Designing a minibinder against Anaplasma TsaE

A phenylalanine on a helix marks this site on TsaE, a tRNA threonylcarbamoyladenosine biosynthesis protein from Anaplasma. However believable they look, all structures and binding effects described here are computed rather than measured.

Target sequence: MLSCRYEGLDLLSLRRVARELAGSLRGGMVVALRGNLGVGKTAFSREIIDCFSGEDFLGSPTFSLVHEYSTPAFSLYHVDLYRLSTLKEVQEVGFFDFCDNNLVLVEWPDILDGVVPFDVNVRITHSSDIEEMVRDVEIEWSKA

Starting binder, 64 residues: QVNLYGKSPEELIENMEYIEIFIKMFIKKIKEAKSGKDLENATRQLRRFIELYLANLEVLKEKQ

Modelled complex:
Amino acid sequence: MLSCRYEGLDLLSLRRVARELAGSLRGGMVVALRGNLGVGKTAFSREIIDCFSGEDFLGSPTFSLVHEYSTPAFSLYHVDLYRLSTLKEVQEVGFFDFCDNNLVLVEWPDILDGVVPFDVNVRITHSSDIEEMVRDVEIEWSKA
Amino acid sequence: QVNLYGKSPEELIENMEYIEIFIKMFIKKIKEAKSGKDLENATRQLRRFIELYLANLEVLKEKQ
């Protein structure tokens, strides 16, 4: 397991980290995006999506559950599992069908722990400092 | 992996059932592969899901 940790990121730095990560992503990967509500998971996801697709950002998939974006070589799925409580529900939105050769960004991925071998785990937290606009980011890559 | 030891036997069994869906899918992809890249990717994914299946099984056995 390789990892990197970034502390005290402002918005521009957060975007830069997301773009750097995007450069190592490819079709067939599943990326877990972890962190509390409002910490920046969707903003981080948007930056990655913008690196791969020329389509307009469709917004947070919290209520729609799944947004699909086209790329030349694969589809990119932006998924939010916050509102789902069973693996049957995850199956019903098509998650197990689109994870083949596609890039999948999953917000609130905990229900998949033990079921899907995530390629990348991104954890975003508010920094321990007083300023709420600052984030820490930890990125872990699976070697297996 | 994530903490599989915190999962109940029923959760581990359910995990394994859903992992089997992926395993069957990648076996089919291997049989149907048209290119070396498709074969390599499907084989890599199959290995990863088999390993995860066995990790759940090992923890399940320890709880028995």

That phenylalanine is target F96, and Y18 and F22 of the binder's first helix rest against it. The second helix covers a target loop running from G114 to D119. Each variant is made from the baseline, the best design so far, and every substitution is in the binder.

1. What comes of Y to M at position 18, I to T at position 19 and M to I at position 25? Prediction: The ranking is about level, so the baseline stays. In the first helix, M18 gives up target L87 and a hydrogen bond to the K88 backbone, but keeps Q91 and F96 and adds V115, perhaps in compensation. T19 still meets target V115, while position 25 loses a faint touch on F96.

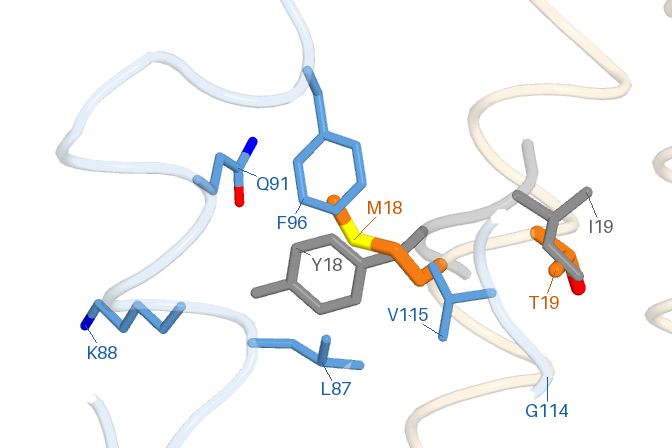
Y to M at position 18 and I to T at position 19, with old side chains gray, new ones orange, and target residues including F96 and V115 blue. Throughout, dashed lines are the polar contacts of just the one model drawn; only those that persist from model to model count as bonds in the text.

2. How do N to K at position 15 and E to K at position 20 fare? Prediction: This variant ranks lower. K15 trades contact with target G114 for a hydrogen bond to the D113 backbone, which binder K7 stops bonding. Binder L52 also loses target P117. Position 20 has no lasting contact in either form, and neither substitution can be blamed alone.

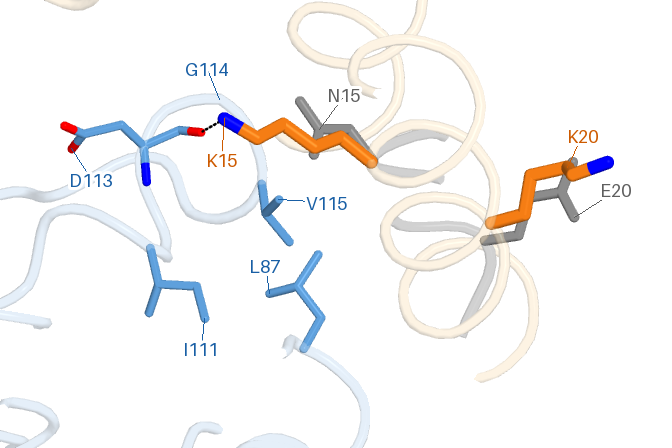
N to K at position 15 and E to K at position 20, with target D113, G114 and V115.

3. What about Y to V at position 18 with I to L at position 21? Prediction: Little changes, and the baseline stands. V18 lacks the hydroxyl to bond the target K88 backbone and loses Q91, but it sits against L87, F96 and V115, suggesting that a smaller hydrophobic residue can serve here. Position 21 only grazes target Q91 either way.

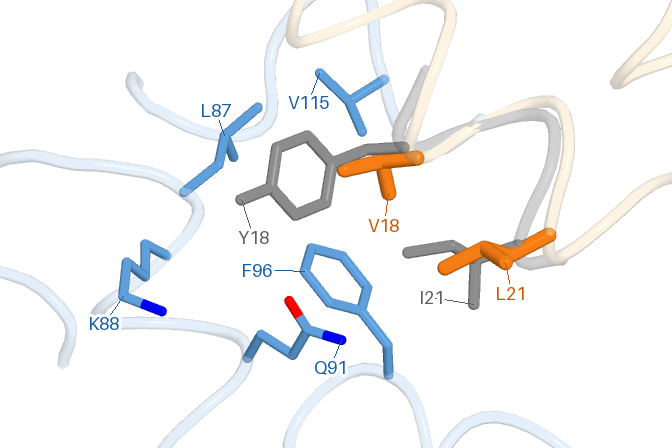
Y to V at position 18 and I to L at position 21, with target L87, Q91 and F96.

4. What follows from V to S at position 2, K to N at position 29 and R to V at position 48? Prediction: Together they are predicted to impair binding. N29 hydrogen-bonds target D100 and V48 still touches P117, but the salt bridges to D100 and D119 disappear, a plausible cost beside these acidic residues. In the binder's opening loop, S2 exchanges contact with target D113 for a bond to the G114 backbone.

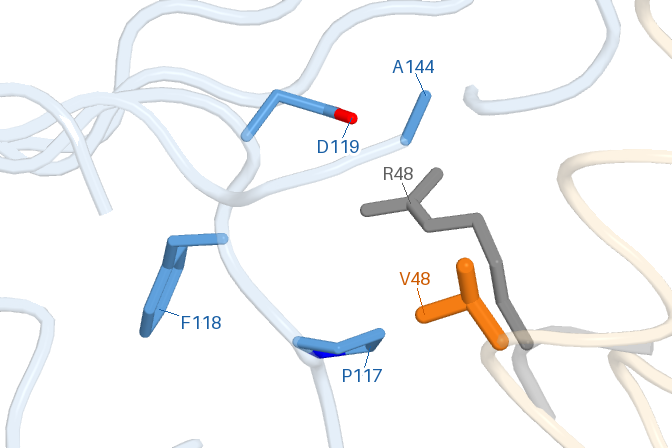
R to V at position 48, with target P117 and D119.

5. What happens with I to V at position 19, N to Y at position 41 and R to F at position 48? Prediction: The design ranks far lower. F48, in the second helix, lies against target P117 but cannot reproduce arginine's backbone hydrogen bond there or its salt bridge to D119. V19 keeps target V115 and position 41 stays peripheral, making the lost arginine the likeliest cause.

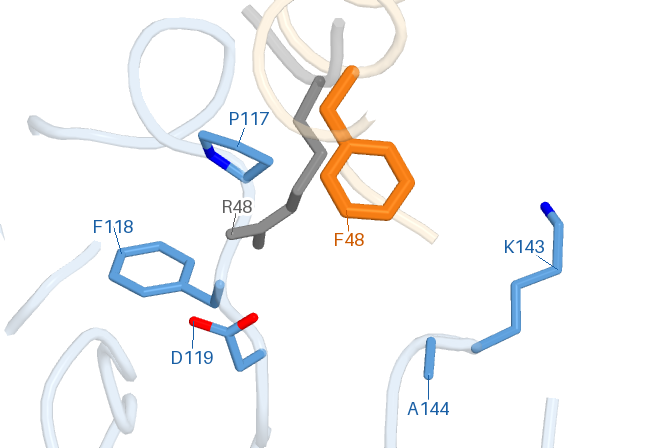
R to F at position 48, with target P117, F118 and D119.

6. Where do E to I at position 14, N to L at position 15 and F to K at position 26 lead? Prediction: By the model, this variant is much less likely to bind. I14 loses target L87, L15 keeps G114 but loses V115, and binder Y18 parts from target Q91. These first-helix losses seem to outweigh the gains, including a salt bridge from K26 to target D100.

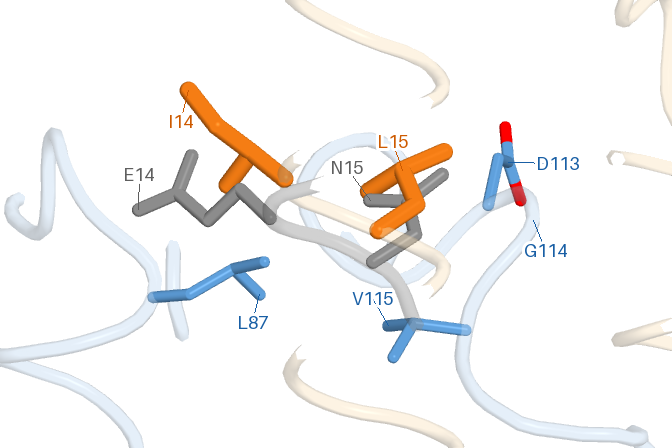
N to L at position 15 and E to I at position 14, with target L87, G114 and V115.

7. What do K to I at position 29, F to W at position 49 and L to E at position 52 do? Prediction: They are predicted to impair binding severely. W49 reaches more of the target loop, but E52 loses target V116 and P117 and puts a charge beside nonpolar V115, which is probably costly. I29 also forfeits the salt bridge to target D100.

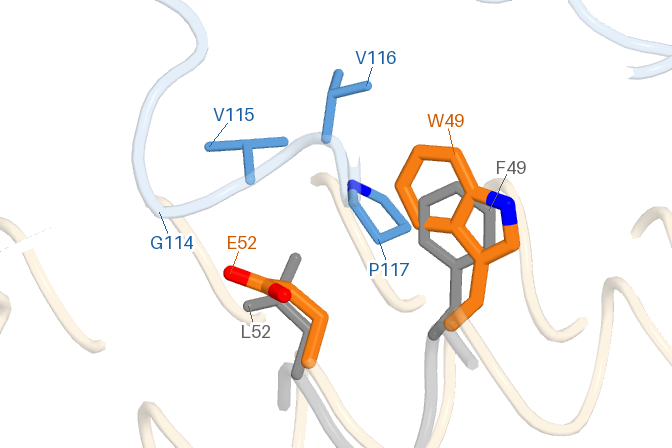
L to E at position 52 and F to W at position 49, with target G114 through P117.

8. How does F to Q at position 22 with E to K at position 51 compare? Prediction: It roughly ties with the baseline and is not adopted. Q22 loses the ring's contacts with target C99 and V116, but stays against F96 and bonds its backbone, possibly an even trade. Position 51 has no settled target contact before or after.

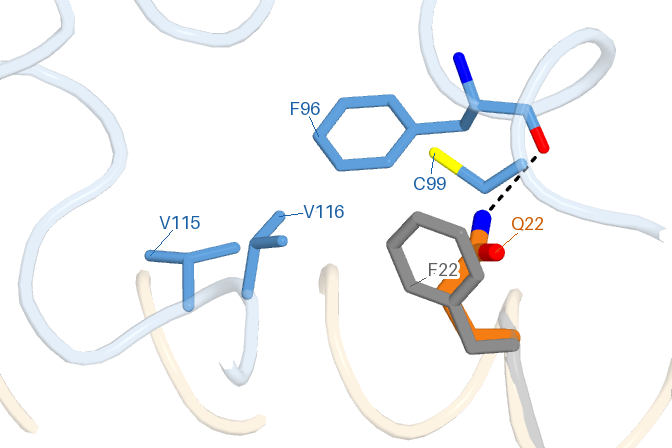
F to Q at position 22, with target F96, C99 and V116.

9. What results from I to K at position 19, I to R at position 21 and F to M at position 22? Prediction: The variant ranks far lower. It cannot be placed reliably on the target, so its contacts are unknown. One possible reason is that a charged lysine replaces the isoleucine that covers hydrophobic target V115, just as the ring beside F96 is removed.

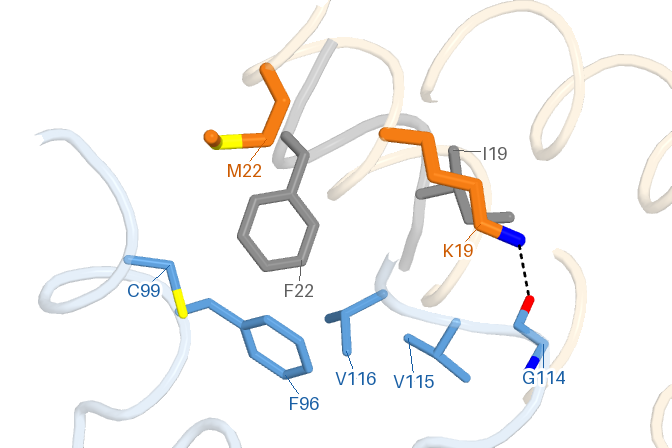
F to M at position 22 and I to K at position 19, with target F96 and V115.

10. And N to Y at position 15 with Y to R at position 18? Prediction: Binding becomes much less likely, by the model. No dependable arrangement of the complex emerges. Tyrosine might crowd target G114 and V115, and arginine might suit the nonpolar surface of L87 and F96 poorly, but there are no contacts to confirm either idea.

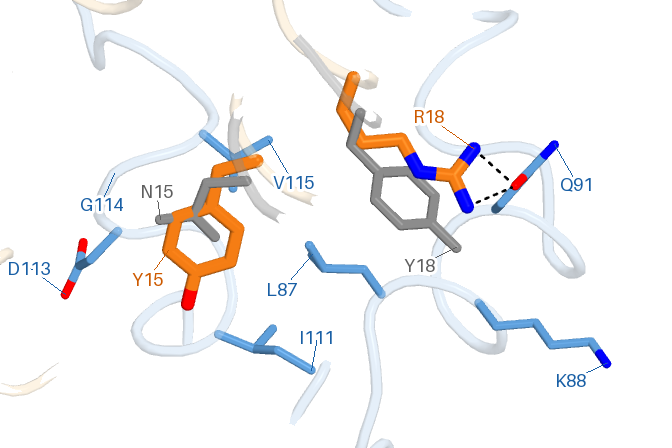
Y to R at position 18 and N to Y at position 15, with target L87, Q91 and V115.

11. What is the effect of K to F at position 7, M to K at position 25 and R to Y at position 44? Prediction: This variant ranks higher and becomes the baseline. F7 rests on target G114 instead of bonding the D113 backbone. K25 turns a glancing contact with target F96 into a backbone hydrogen bond. Y44 leans on target K143 and removes a positive charge near target R26, probably easing repulsion. Any of the three may contribute.

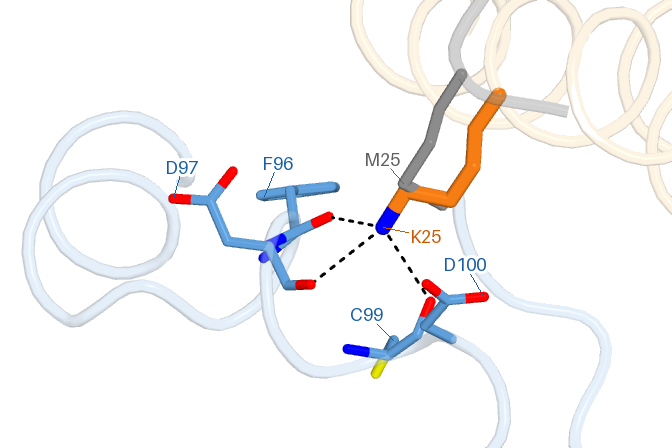
M to K at position 25, with target F96, D97, C99 and D100.

12. What about Q to S at position 1, K to F at position 25 and Y to H at position 44? Prediction: The rank hardly moves, and the baseline is retained. F25 swaps the bond to target F96 for contact with D100, H44 shifts from target K143 to A144, and S1 remains marginal. The lysine's hydrogen bond thus appears replaceable.

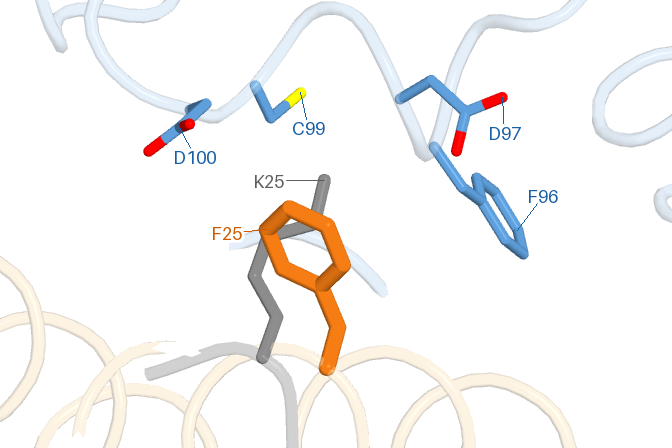
K to F at position 25, with target F96 and D100.

13. How do K to H at position 25 and R to T at position 48 turn out? Prediction: The pair is predicted to impair binding. H25 bonds target D100 in place of F96. Short T48 keeps touching target P117 but loses the D119 salt bridge and the hydrogen bonds that arginine makes in this baseline to P117, F118 and S142. Arginine's reach and charge again seem to matter.

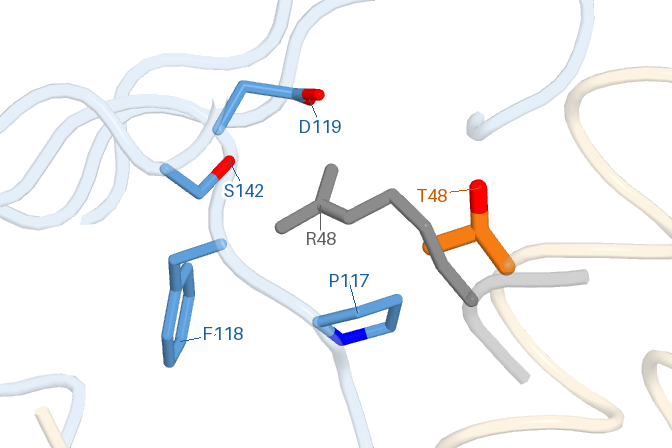
R to T at position 48, with target P117, D119 and S142.

14. What comes of F to Y at position 49 with L to V at position 52? Prediction: The design is more likely to bind, by the model, and both substitutions carry forward. Y49 stays on target P117, while the smaller V52 keeps V115 and P117 but releases G114 and V116. Those contacts do not explain the gain. The second helix may settle differently, since binder Y44 and Q45 now hydrogen-bond target S142 and D119, respectively.

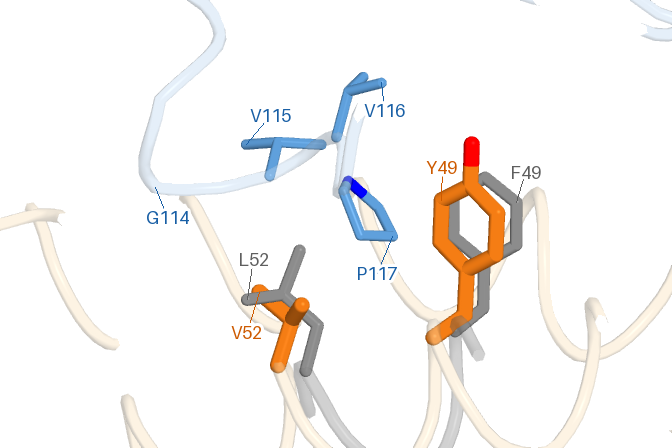
L to V at position 52 and F to Y at position 49, with target V115 and P117.

15. What happens with N to G at position 15 and F to N at position 22? Prediction: The result ranks far lower. G15 only skims target L87 and V115, and N22 scarcely reaches F96. Binder F7 and E14 lose contacts too. Asparagine may be too short to do what glutamine does at position 22, and glycine may loosen the helix.

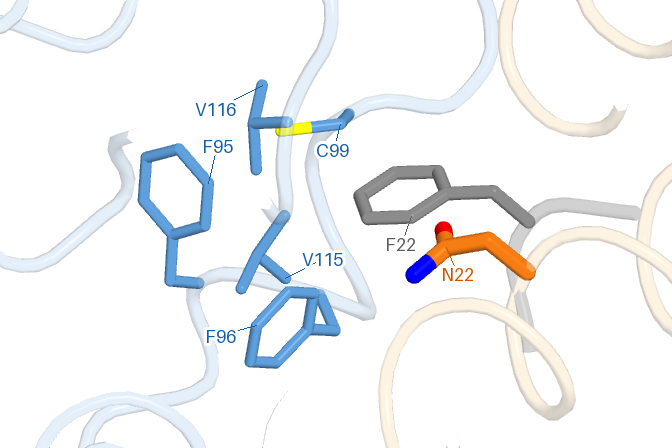
F to N at position 22, with target F95, F96, C99 and V116.

16. Where do N to K at position 15 and I to V at position 19 lead? Prediction: They are predicted to improve binding and join the baseline. K15 lies along target D113, G114 and V115 and hydrogen-bonds the backbone of I111 and D113, a natural role for a long chain ending in an amine. V19 retains target V115. The same lysine appears in lower-ranking variant 2, so its value seems to depend on the accompanying substitution or the baseline.

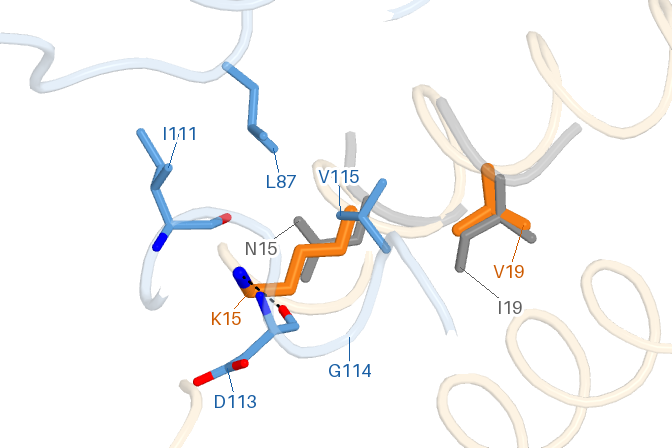
N to K at position 15 and I to V at position 19, with target I111, D113 and V115.

17. How do F to M at position 26 and Y to F at position 44 fare? Prediction: The variant ranks lower and is set aside. Lacking the hydroxyl, F44 moves from target K143 to A144, while M26 merely brushes D100. Binder Y18, I21 and F22 lose packing against target K88, F96 and F95, respectively, hinting at a less snug first helix.

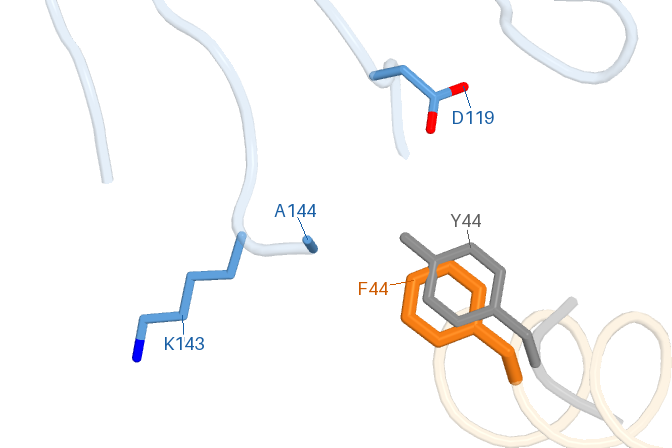
Y to F at position 44, with target D119, K143 and A144.

The best design overall is variant 16, which also carries the substitutions of variants 11 and 14. It ranks far higher than the start, and its interface is predicted with confidence.

Final binder: QVNLYGFSPEELIEKMEYVEIFIKKFIKKIKEAKSGKDLENATYQLRRYIEVYLANLEVLKEKQ

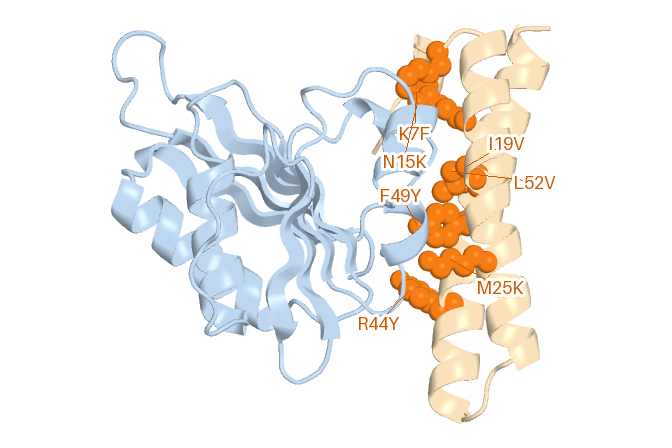
The final complex, with the target pale blue, the binder pale orange and side chains that differ from the start as orange spheres.

What does this target want from a binder? The predictions favor hydrophobic cover for target L87, F96 and V115 through P117, supplied by binder Y18, V19, F22, Y49 and V52. Rings are not always needed: variants with methionine or valine at position 18, or glutamine at position 22, hold their rank.

Around that core, they favor long, positive side chains. Binder R48 pairs with target D119, K29 pairs with target D100, and K15 and K25 bond the target backbone, although K15 seems to depend on context and K25 appears replaceable. The best design also has aromatic residues at positions 7 and 44, the latter replacing an arginine near target R26.

The predictions disfavor replacing binder R48 or K29, adding charge at positions 18, 19 or 52, and shrinking positions 15 and 22 together. Because every variant combines substitutions, these preferences for individual positions remain inferences.